User: The surface this nanobody covers is mostly loops, rich in acidic side chains and glycines, with a tyrosine and a proline among them. It belongs to an Actinomycetes protein containing a transcription elongation factor GreA/GreB C-terminal domain.

Target: MAEAHQRGWREGYEQGSKSGAASAKLKIEWLERRVKELEQQLDDATRIYDLDGDQVVQVGRYAYRWRGGEPLEVGDRVRIPENYVSRLKDGPGPTIGVVTALGTTYRGDLSVIIGRAPVADQA

Starting nanobody: QVQLVESGGGLVQAEGSLRLSCLVSGDINRSNLAGWYRQAPGKQREFVARISRRDIAKYADSVRGRFTISKDNSKKTLYLQMGSLQPEDTAVYYCRLEPSSAYWGQGTQVTVSS

Folding the sequences together gives this model.
């Protein structure tokens, strides 16, 4: 009799504790989702797509200006000027990259894309 | 959410003029580049003109000096003034806003006769 009473109380406590942990987990997940939503809104509000008439794109991890008339699209191949990493890895001179995104939230100085790189003709 | 409606095309004689309009509806956020493209029968779609938020325009070489892109932000309208039209300008003309890269509407037909 005493064991059944103690077992019932213990099970009730454990059930209440699990319910409280599940409720807290749901609140944490909701807050995390809300944070991600706000971060996306901030990115959208601060992303620039042109700088003084130049299109702005990302090539890999870096942003660049494009001064050509025809806008670049994601997937376009371009020639970019050397940077510290490319000089060490590939030697001096321009390299070829692929446009990975349009616009940027980066606010520092941007290098200028040299030109388009042909897909089928590497002349 | 963003819709683009091109208009103002038609049949015109060589050396004539047309003005195309692109009415933009829906939620326009921080749009920074707007432009015109065209596609002639059997050809790839090609760039014609673009204009930045600060009204800096750029043109394809084939239309520079003959076409003028402009916009009226209060009317949410993009324009292409086409002058000195030639038969090779015959195409369907489309407008586009960055970053709205997914949609090409029906466009507006421009036909230039000799």
């Amino acid at each position: 009799m005493a064991e059944a009473h103690q077992r019932g109380w213990r099970e009730g406590y454990e059930q209440g504790s699990k319910s409280g942990a599940a409720s807290a987990k749901l609140k944490i997940e909701w807050l995390e989702r809300r944070v991600k939503e706000l971060e996306q809104q901030l990115d959208d509000a601060t992303r620039i797509y042109d700088l003084d008439g130049d299109q702005v794109v990302q090539v890999g991890r870096y942003a660049y200006r494009w001064r050509g008339g025809e806008p670049l699209e994601v997937g376009d191949r371009v020639r970019i000027p050397e940077n510290y990493v490319s000089r060490l890895k590939d030697g001096p001179g321009p390299t070829i990259g692929v446009v990975t995104a349009l616009g940027t939230t980066y606010r520092g100085d941007l290098s200028v894309i040299i030109g388009r790189a042909p897909v089928a003709d590497q002349a | 959410q963003v819709q683009l409606v091109e208009s103002g095309g038609g049949l015109v004689q060589a050396e004539g003029s047309l003005r195309l309009s692109c009415l933009v509806s829906g939620d326009i956020n921080r749009s920074n580049l707007a432009g015109w493209y065209r596609q002639a029968p059997g050809k790839q779609r090609e760039f014609v003109a673009r204009i930045s938020r600060r009204d800096i325009a750029k043109y394809a070489d084939s239309v520079r000096g003959r076409f003028t892109i402009s916009k009226d932000n209060s009317k949410k309208t993009l324009y292409l003034q086409m002058g000195s039209l030639q038969p090779e300008d015959t195409a369907v003309y489309y407008c586009r806003l960055e970053p709205s890269s997914a949609y090409w509407g029906q466009g507006t037909q421009v036909t230039v006769s000799s």

How do they meet, numbering each chain sequentially?

Reply: All structures and binding outcomes here are computed, and none has been measured. The binder's Arg54, Lys58 and Arg96 form salt bridges with target Asp52, Asp54 and Glu73, respectively. Its framework Phe47 lies against target Gly69, Glu70 and Pro71. Each mutant is built on the template, the best design so far.

User: Binder Arg30 in CDR1 touches target Asp44. In CDR2, Arg50 hydrogen-bonds to the backbone of target Gly53, Gly68 and Gly69, and Ile56 rests on target Asp52 and Gly53. What's the predicted effect of R30N, R50Y and I56N on binding?

Reply: Strongly negative. The mutant has no reliable pose. Tyrosine probably cannot reproduce arginine's hydrogen bonds, but any of these mutations could contribute.

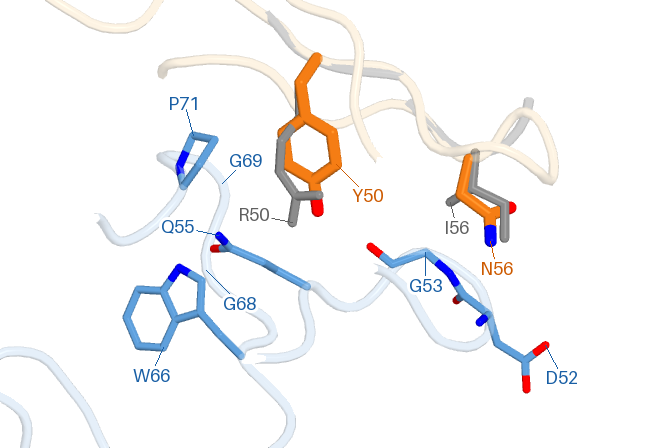
R50Y and I56N are laid onto the template's pose near target Asp52, Gly53 and Gly68, with old side chains gray, new ones orange and target residues blue. In every panel, a dashed line is a polar contact in that particular model; the text goes by what most predictions agree on, which may be fewer bonds.

User: Binder Lys58 in CDR2 pairs with target Asp54, and Glu98 in CDR3 hydrogen-bonds to target Gln55. Rate K58E with E98H: helps, hurts, or neutral?

Reply: It hurts predicted binding. The placement is uncertain, though a glutamate facing target Asp54 would plausibly turn attraction into repulsion.

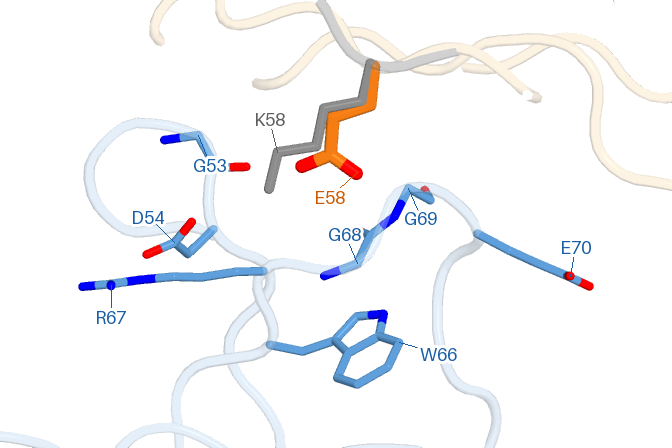
K58E is overlaid on the template's pose beside target Asp54 and Arg67.

User: Binder Ser52 in CDR2 grazes target Asp50 and Gly53. Would S52T, with R30Y and R50S at the arginines facing target Asp44 and the glycines, make binding worse or better?

Reply: Far worse, by prediction, with no dependable pose. Serine is probably too short to reach the backbone that Arg50 holds, although that mutation isn't isolated.

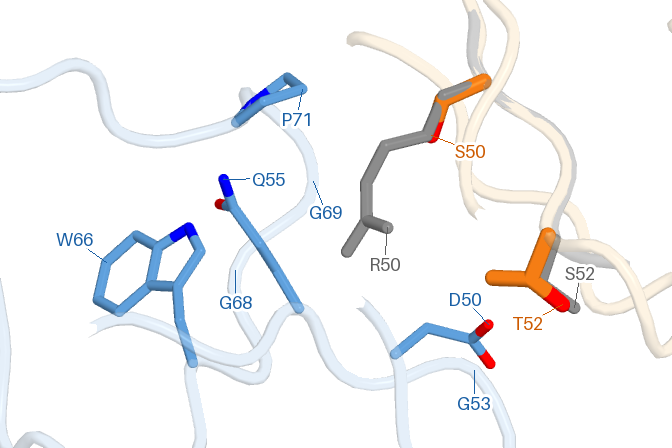
R50S and S52T are superimposed on the template's pose near target Asp50, Gly53 and Pro71.

User: Binder Ser101 in CDR3 only brushes target Glu73. Would S101Q leave the nanobody binding any differently?

Reply: No, essentially no differently in the model. Gln101 finds no lasting partner, suggesting a peripheral position, while binder Ser52 settles against target Asp50. The starting design remains the template.

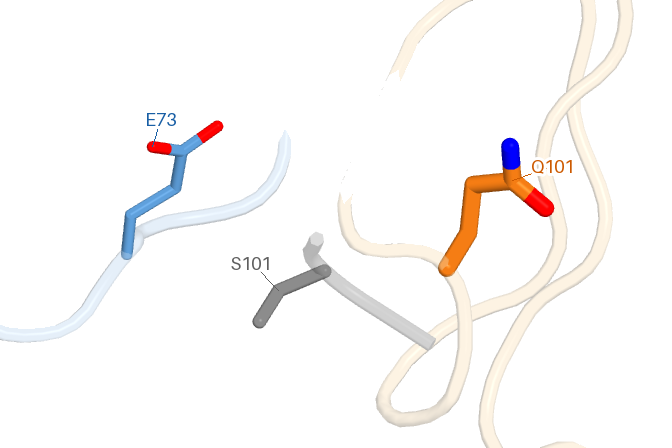
S101Q is shown with target Glu73.

User: Back at binder Ser52, which skims target Asp50 and Gly53, is binding preserved in the S52A mutant?

Reply: Preserved and improved, the prediction says, so S52A joins the template. Ala52 packs against target Asp50, and binder Arg53 gains packing and backbone hydrogen bonds there, while Arg50 loses its bonds to target Gly68 and Gly69. Removing the hydroxyl may let CDR2 sit closer to that aspartate.

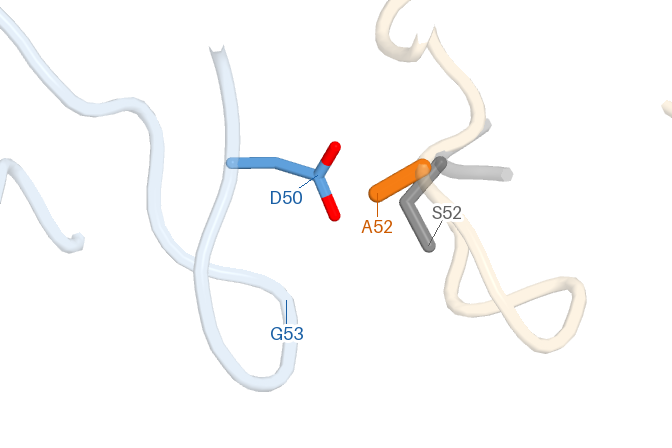
S52A is shown beside target Asp50 and Gly53.

User: In CDR1, binder Asn32 lightly touches target Arg47 through Asp50, and Leu33 leans on target Gln55. Arg96 in CDR3 pairs with target Glu73. Classify binding with N32W, L33I and R96E as increased, decreased, or unchanged.

Reply: Greatly decreased, as computed. No trustworthy pose emerges. Repulsion between binder Glu96 and target Glu73 is plausible, as is crowding by the tryptophan.

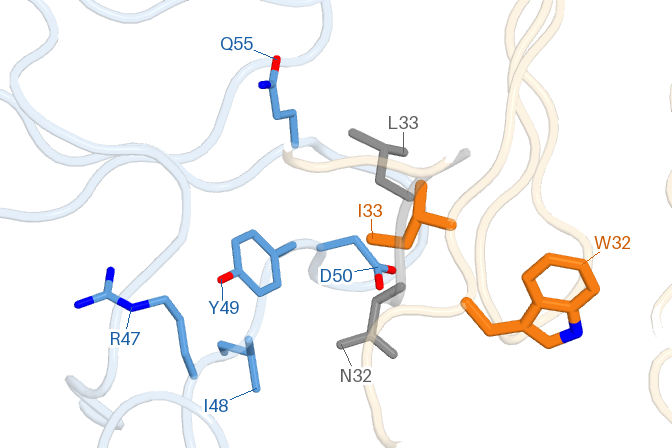
L33I and N32W appear with target Tyr49, Asp50 and Gln55.

User: At those same positions, with the same starting contacts, what's the effect of N32V, L33H and R96K?

Reply: Negative for predicted binding. Lys96 keeps the salt bridge, Val32 meets target Tyr49 and Asp50, and His33 meets target Asp50 and Gln55. Binder Arg50 regains its lost bonds, but Ala52's packing and Arg53's hydrogen bonds to target Asp50 disappear. CDR1 may be competing with CDR2 for that residue.

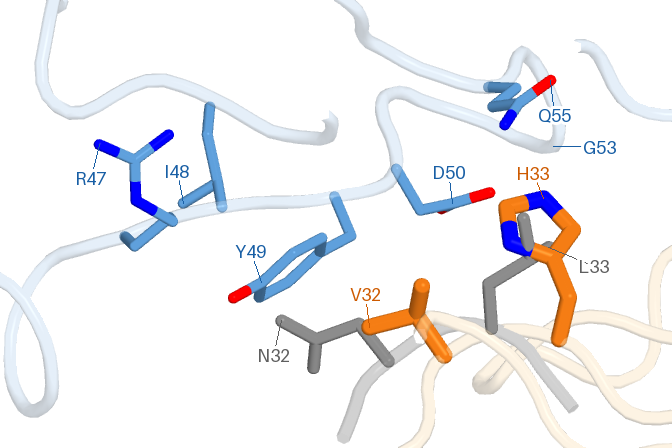
L33H and N32V appear with target Tyr49, Asp50 and Gln55.

User: Binder Ser31 in CDR1 has no stable contact, Glu98 hydrogen-bonds to target Gln55 and touches target Leu102, and Pro99 rests on target Tyr49. Do S31N, E98V and P99I together help, hurt, or neither?

Reply: They help predicted binding greatly, and all enter the template. Val98 lies against target Pro71, Ile99 against target Tyr49, and binder Ser100 hydrogen-bonds to target Leu102's backbone. Asn31 stays unengaged, and binder Ile56 slips off target Asp52. Nonpolar packing and less negative charge near an acidic surface probably explain the gain, though no single mutation can claim it.

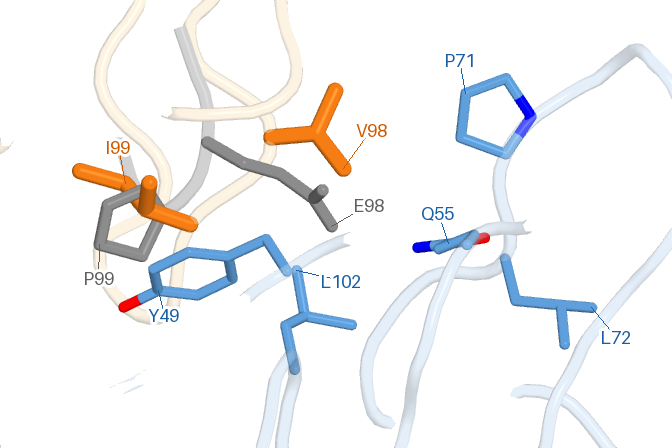
E98V and P99I are shown among target Tyr49, Gln55, Pro71 and Leu102.

User: Binder Asn32 now sits against target Tyr49. Would N32G make binding worse or better?

Reply: Neither, in the model, so the template stands. Gly32 just grazes target Asp50, and binder Ser100 loses its bond to target Leu102. Neither that bond nor the asparagine seems essential.

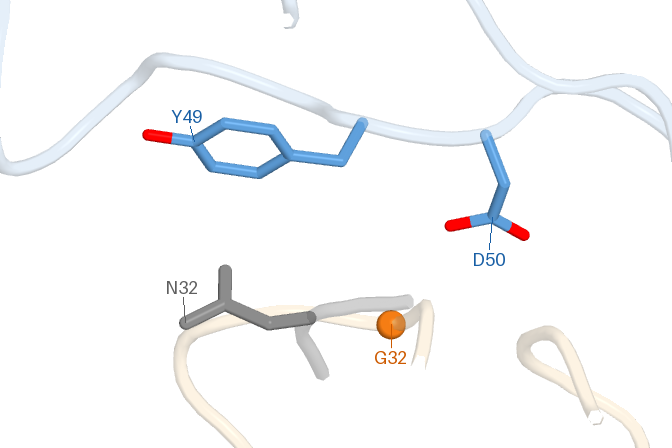
N32G is shown near target Tyr49 and Asp50.

User: Binder Leu33 still leans on target Gln55. Would the L33Y mutant bind any differently from the template?

Reply: Yes, it is predicted to bind far more weakly. Tyr33 touches target Tyr49, Gln55 and Pro71 and hydrogen-bonds to the glutamine, while binder Ile99's backbone bonds to target Tyr49. However, binder Val98 leaves target Pro71 and Arg53 loses part of its hold on target Asp50. The bulky ring may make its contacts at its neighbors' expense.

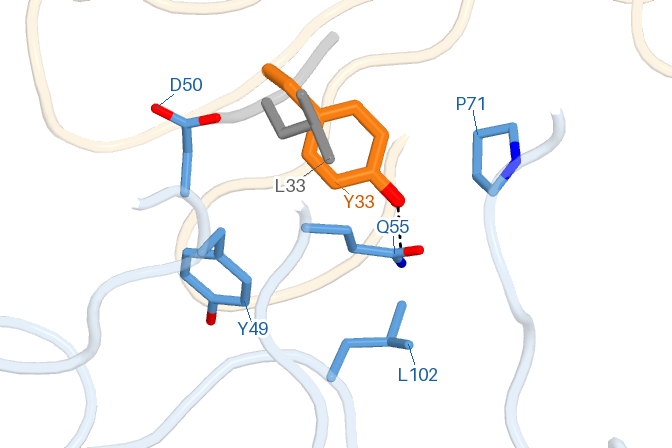
L33Y is shown among target Tyr49, Asp50, Gln55 and Pro71.

User: Binder Arg50 bonds to target Gly53's backbone, while Arg53 and Lys58 form salt bridges with target Asp50 and Asp54. Is binding preserved with R50Y, R53K and K58Y?

Reply: No, it's expected to fall sharply. The pose is unresolved, but replacing positive side chains with aromatic ones probably suits these acidic loops poorly.

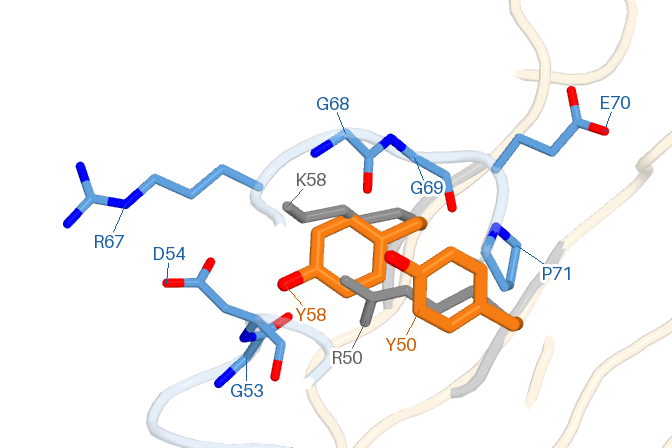
K58Y and R50Y are laid onto the template's pose near target Gly53, Asp54 and Pro71.

User: Binder Arg50 also touches target Pro71, and Ser100 bonds to target Leu102's backbone. Is binding with R50N and S100R increased, decreased, or unchanged?

Reply: Much decreased, by prediction. Arg100 forms salt bridges with target Asp43 and Asp44, but Asn50 hardly reaches target Pro71 and lacks the bond to target Gly53. Binder Lys58 and Val98 lose contacts too, so shortening residue 50 may unsettle its surroundings.

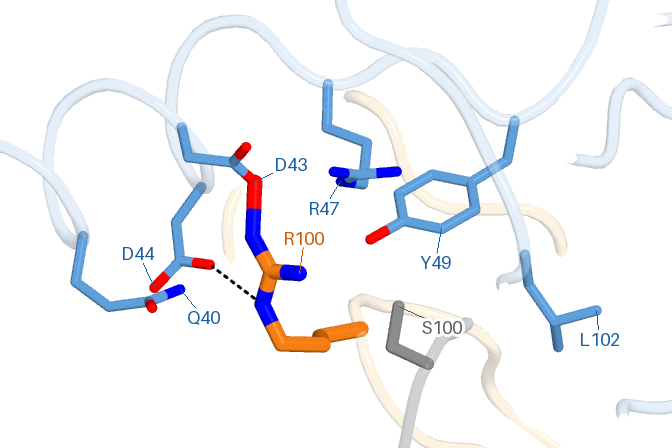
S100R is shown with target Asp43, Asp44, Arg47 and Tyr49.

User: With binder Val98 on target Pro71 and Ser100 bonded to target Leu102, what's the effect of V98I plus S100R?

Reply: Positive for modelled binding, and both join the template. Ile98 stays on target Pro71. Arg100 pairs with target Asp43, bonds through its backbone to target Tyr49, and lies against that ring and target Arg47, despite the like charge. Binder Ile56 regains target Asp52, while Arg53 loses a backbone bond. The new salt bridge or the larger nonpolar side chain could explain the gain, which also points to R50N as the previous mutant's likely problem.

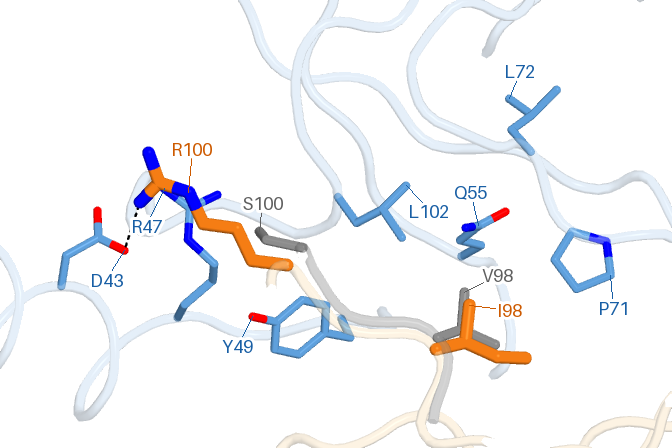
S100R and V98I are shown with target Asp43, Arg47, Tyr49 and Pro71.

User: Binder Leu33 touches target Gln55, while Arg54 and Arg100 pair with target Asp52 and Asp43. Rate L33R, R54F and R100N together: helps, hurts, or neutral?

Reply: It hurts badly in the prediction, leaving no credible pose. Removing those salt bridges and putting a long, charged side chain at position 33 could each contribute.

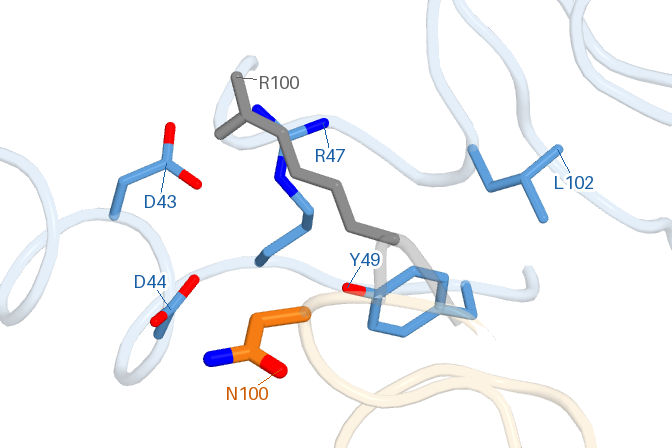
R100N is overlaid on the template's pose near target Asp43, Arg47 and Tyr49.

User: Would R54K alone, at the CDR2 arginine paired with target Asp52, make binding worse or better?

Reply: Neither, as computed. Lys54 keeps the salt bridge, so either positive residue seems to serve, although binder Arg100 loses its packing against target Tyr49. The template keeps Arg54.

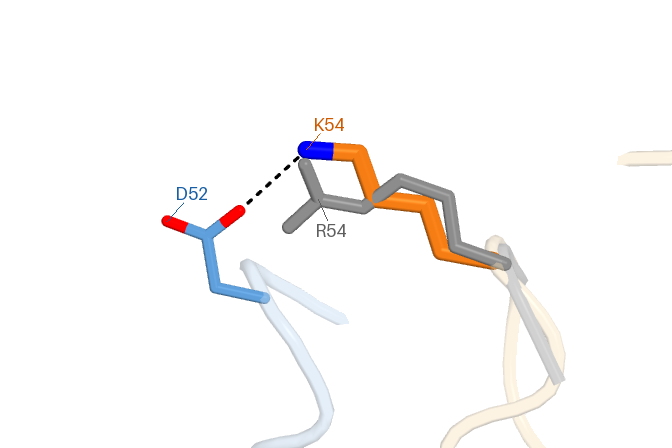
R54K is shown beside target Asp52.

User: Would L33F, replacing the binder leucine against target Gln55, change binding?

Reply: Yes, it is predicted to weaken. Phe33 keeps that contact and adds target Tyr49, so the contacts don't explain the loss. As with tyrosine, a ring may fit less well than leucine.

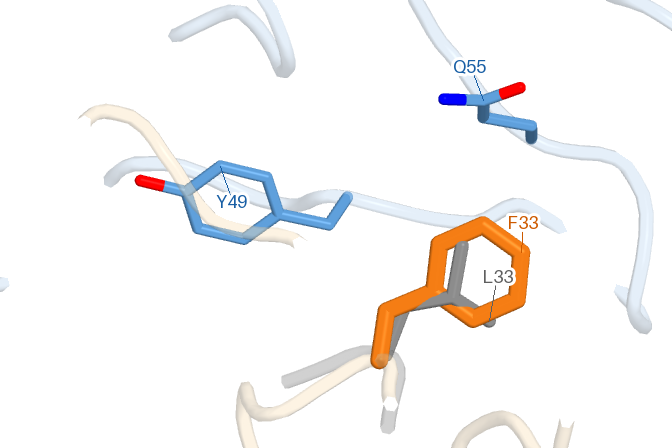
L33F is shown with target Tyr49 and Gln55.

User: Which design is best overall?

Reply: The template carrying S31N, S52A, E98I, P99I and S100R, which is predicted to bind far better than the start, with a confidently modelled interface.

Final nanobody: QVQLVESGGGLVQAEGSLRLSCLVSGDINRNNLAGWYRQAPGKQREFVARIARRDIAKYADSVRGRFTISKDNSKKTLYLQMGSLQPEDTAVYYCRLIIRSAYWGQGTQVTVSS

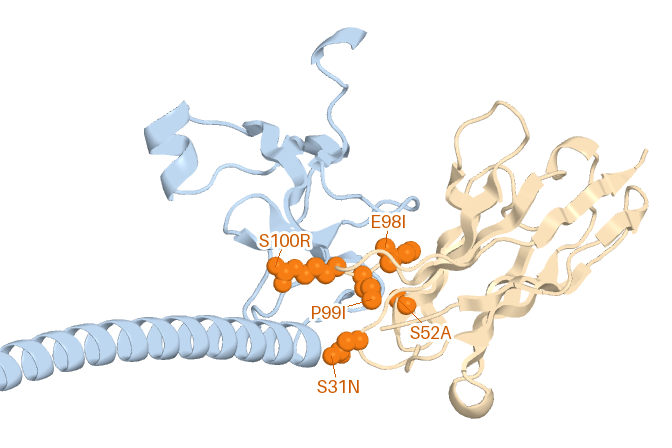
The whole final complex shows the target in pale blue and the binder in pale orange, with side chains that differ from the start as orange spheres.

User: What does this target want from a binder?

Reply: The predictions favor positive side chains at binder positions 53, 54, 58, 96 and 100, facing target Asp50, Asp52, Asp54, Glu73 and Asp43, with Arg50 reaching the backbone of target Gly53. They favor a small alanine at binder position 52, leucine at 33, and branched nonpolar residues at 98 and 99 against target Pro71 and Tyr49. Binder Phe47 adds packing, though no mutant tests it, and positions 32 and 101 tolerate some change.

They disfavor aromatic rings at binder position 33, even when these add contacts. Judging from combined mutations only, they also disfavor replacing Arg50 or putting acidic residues at 58 and 96.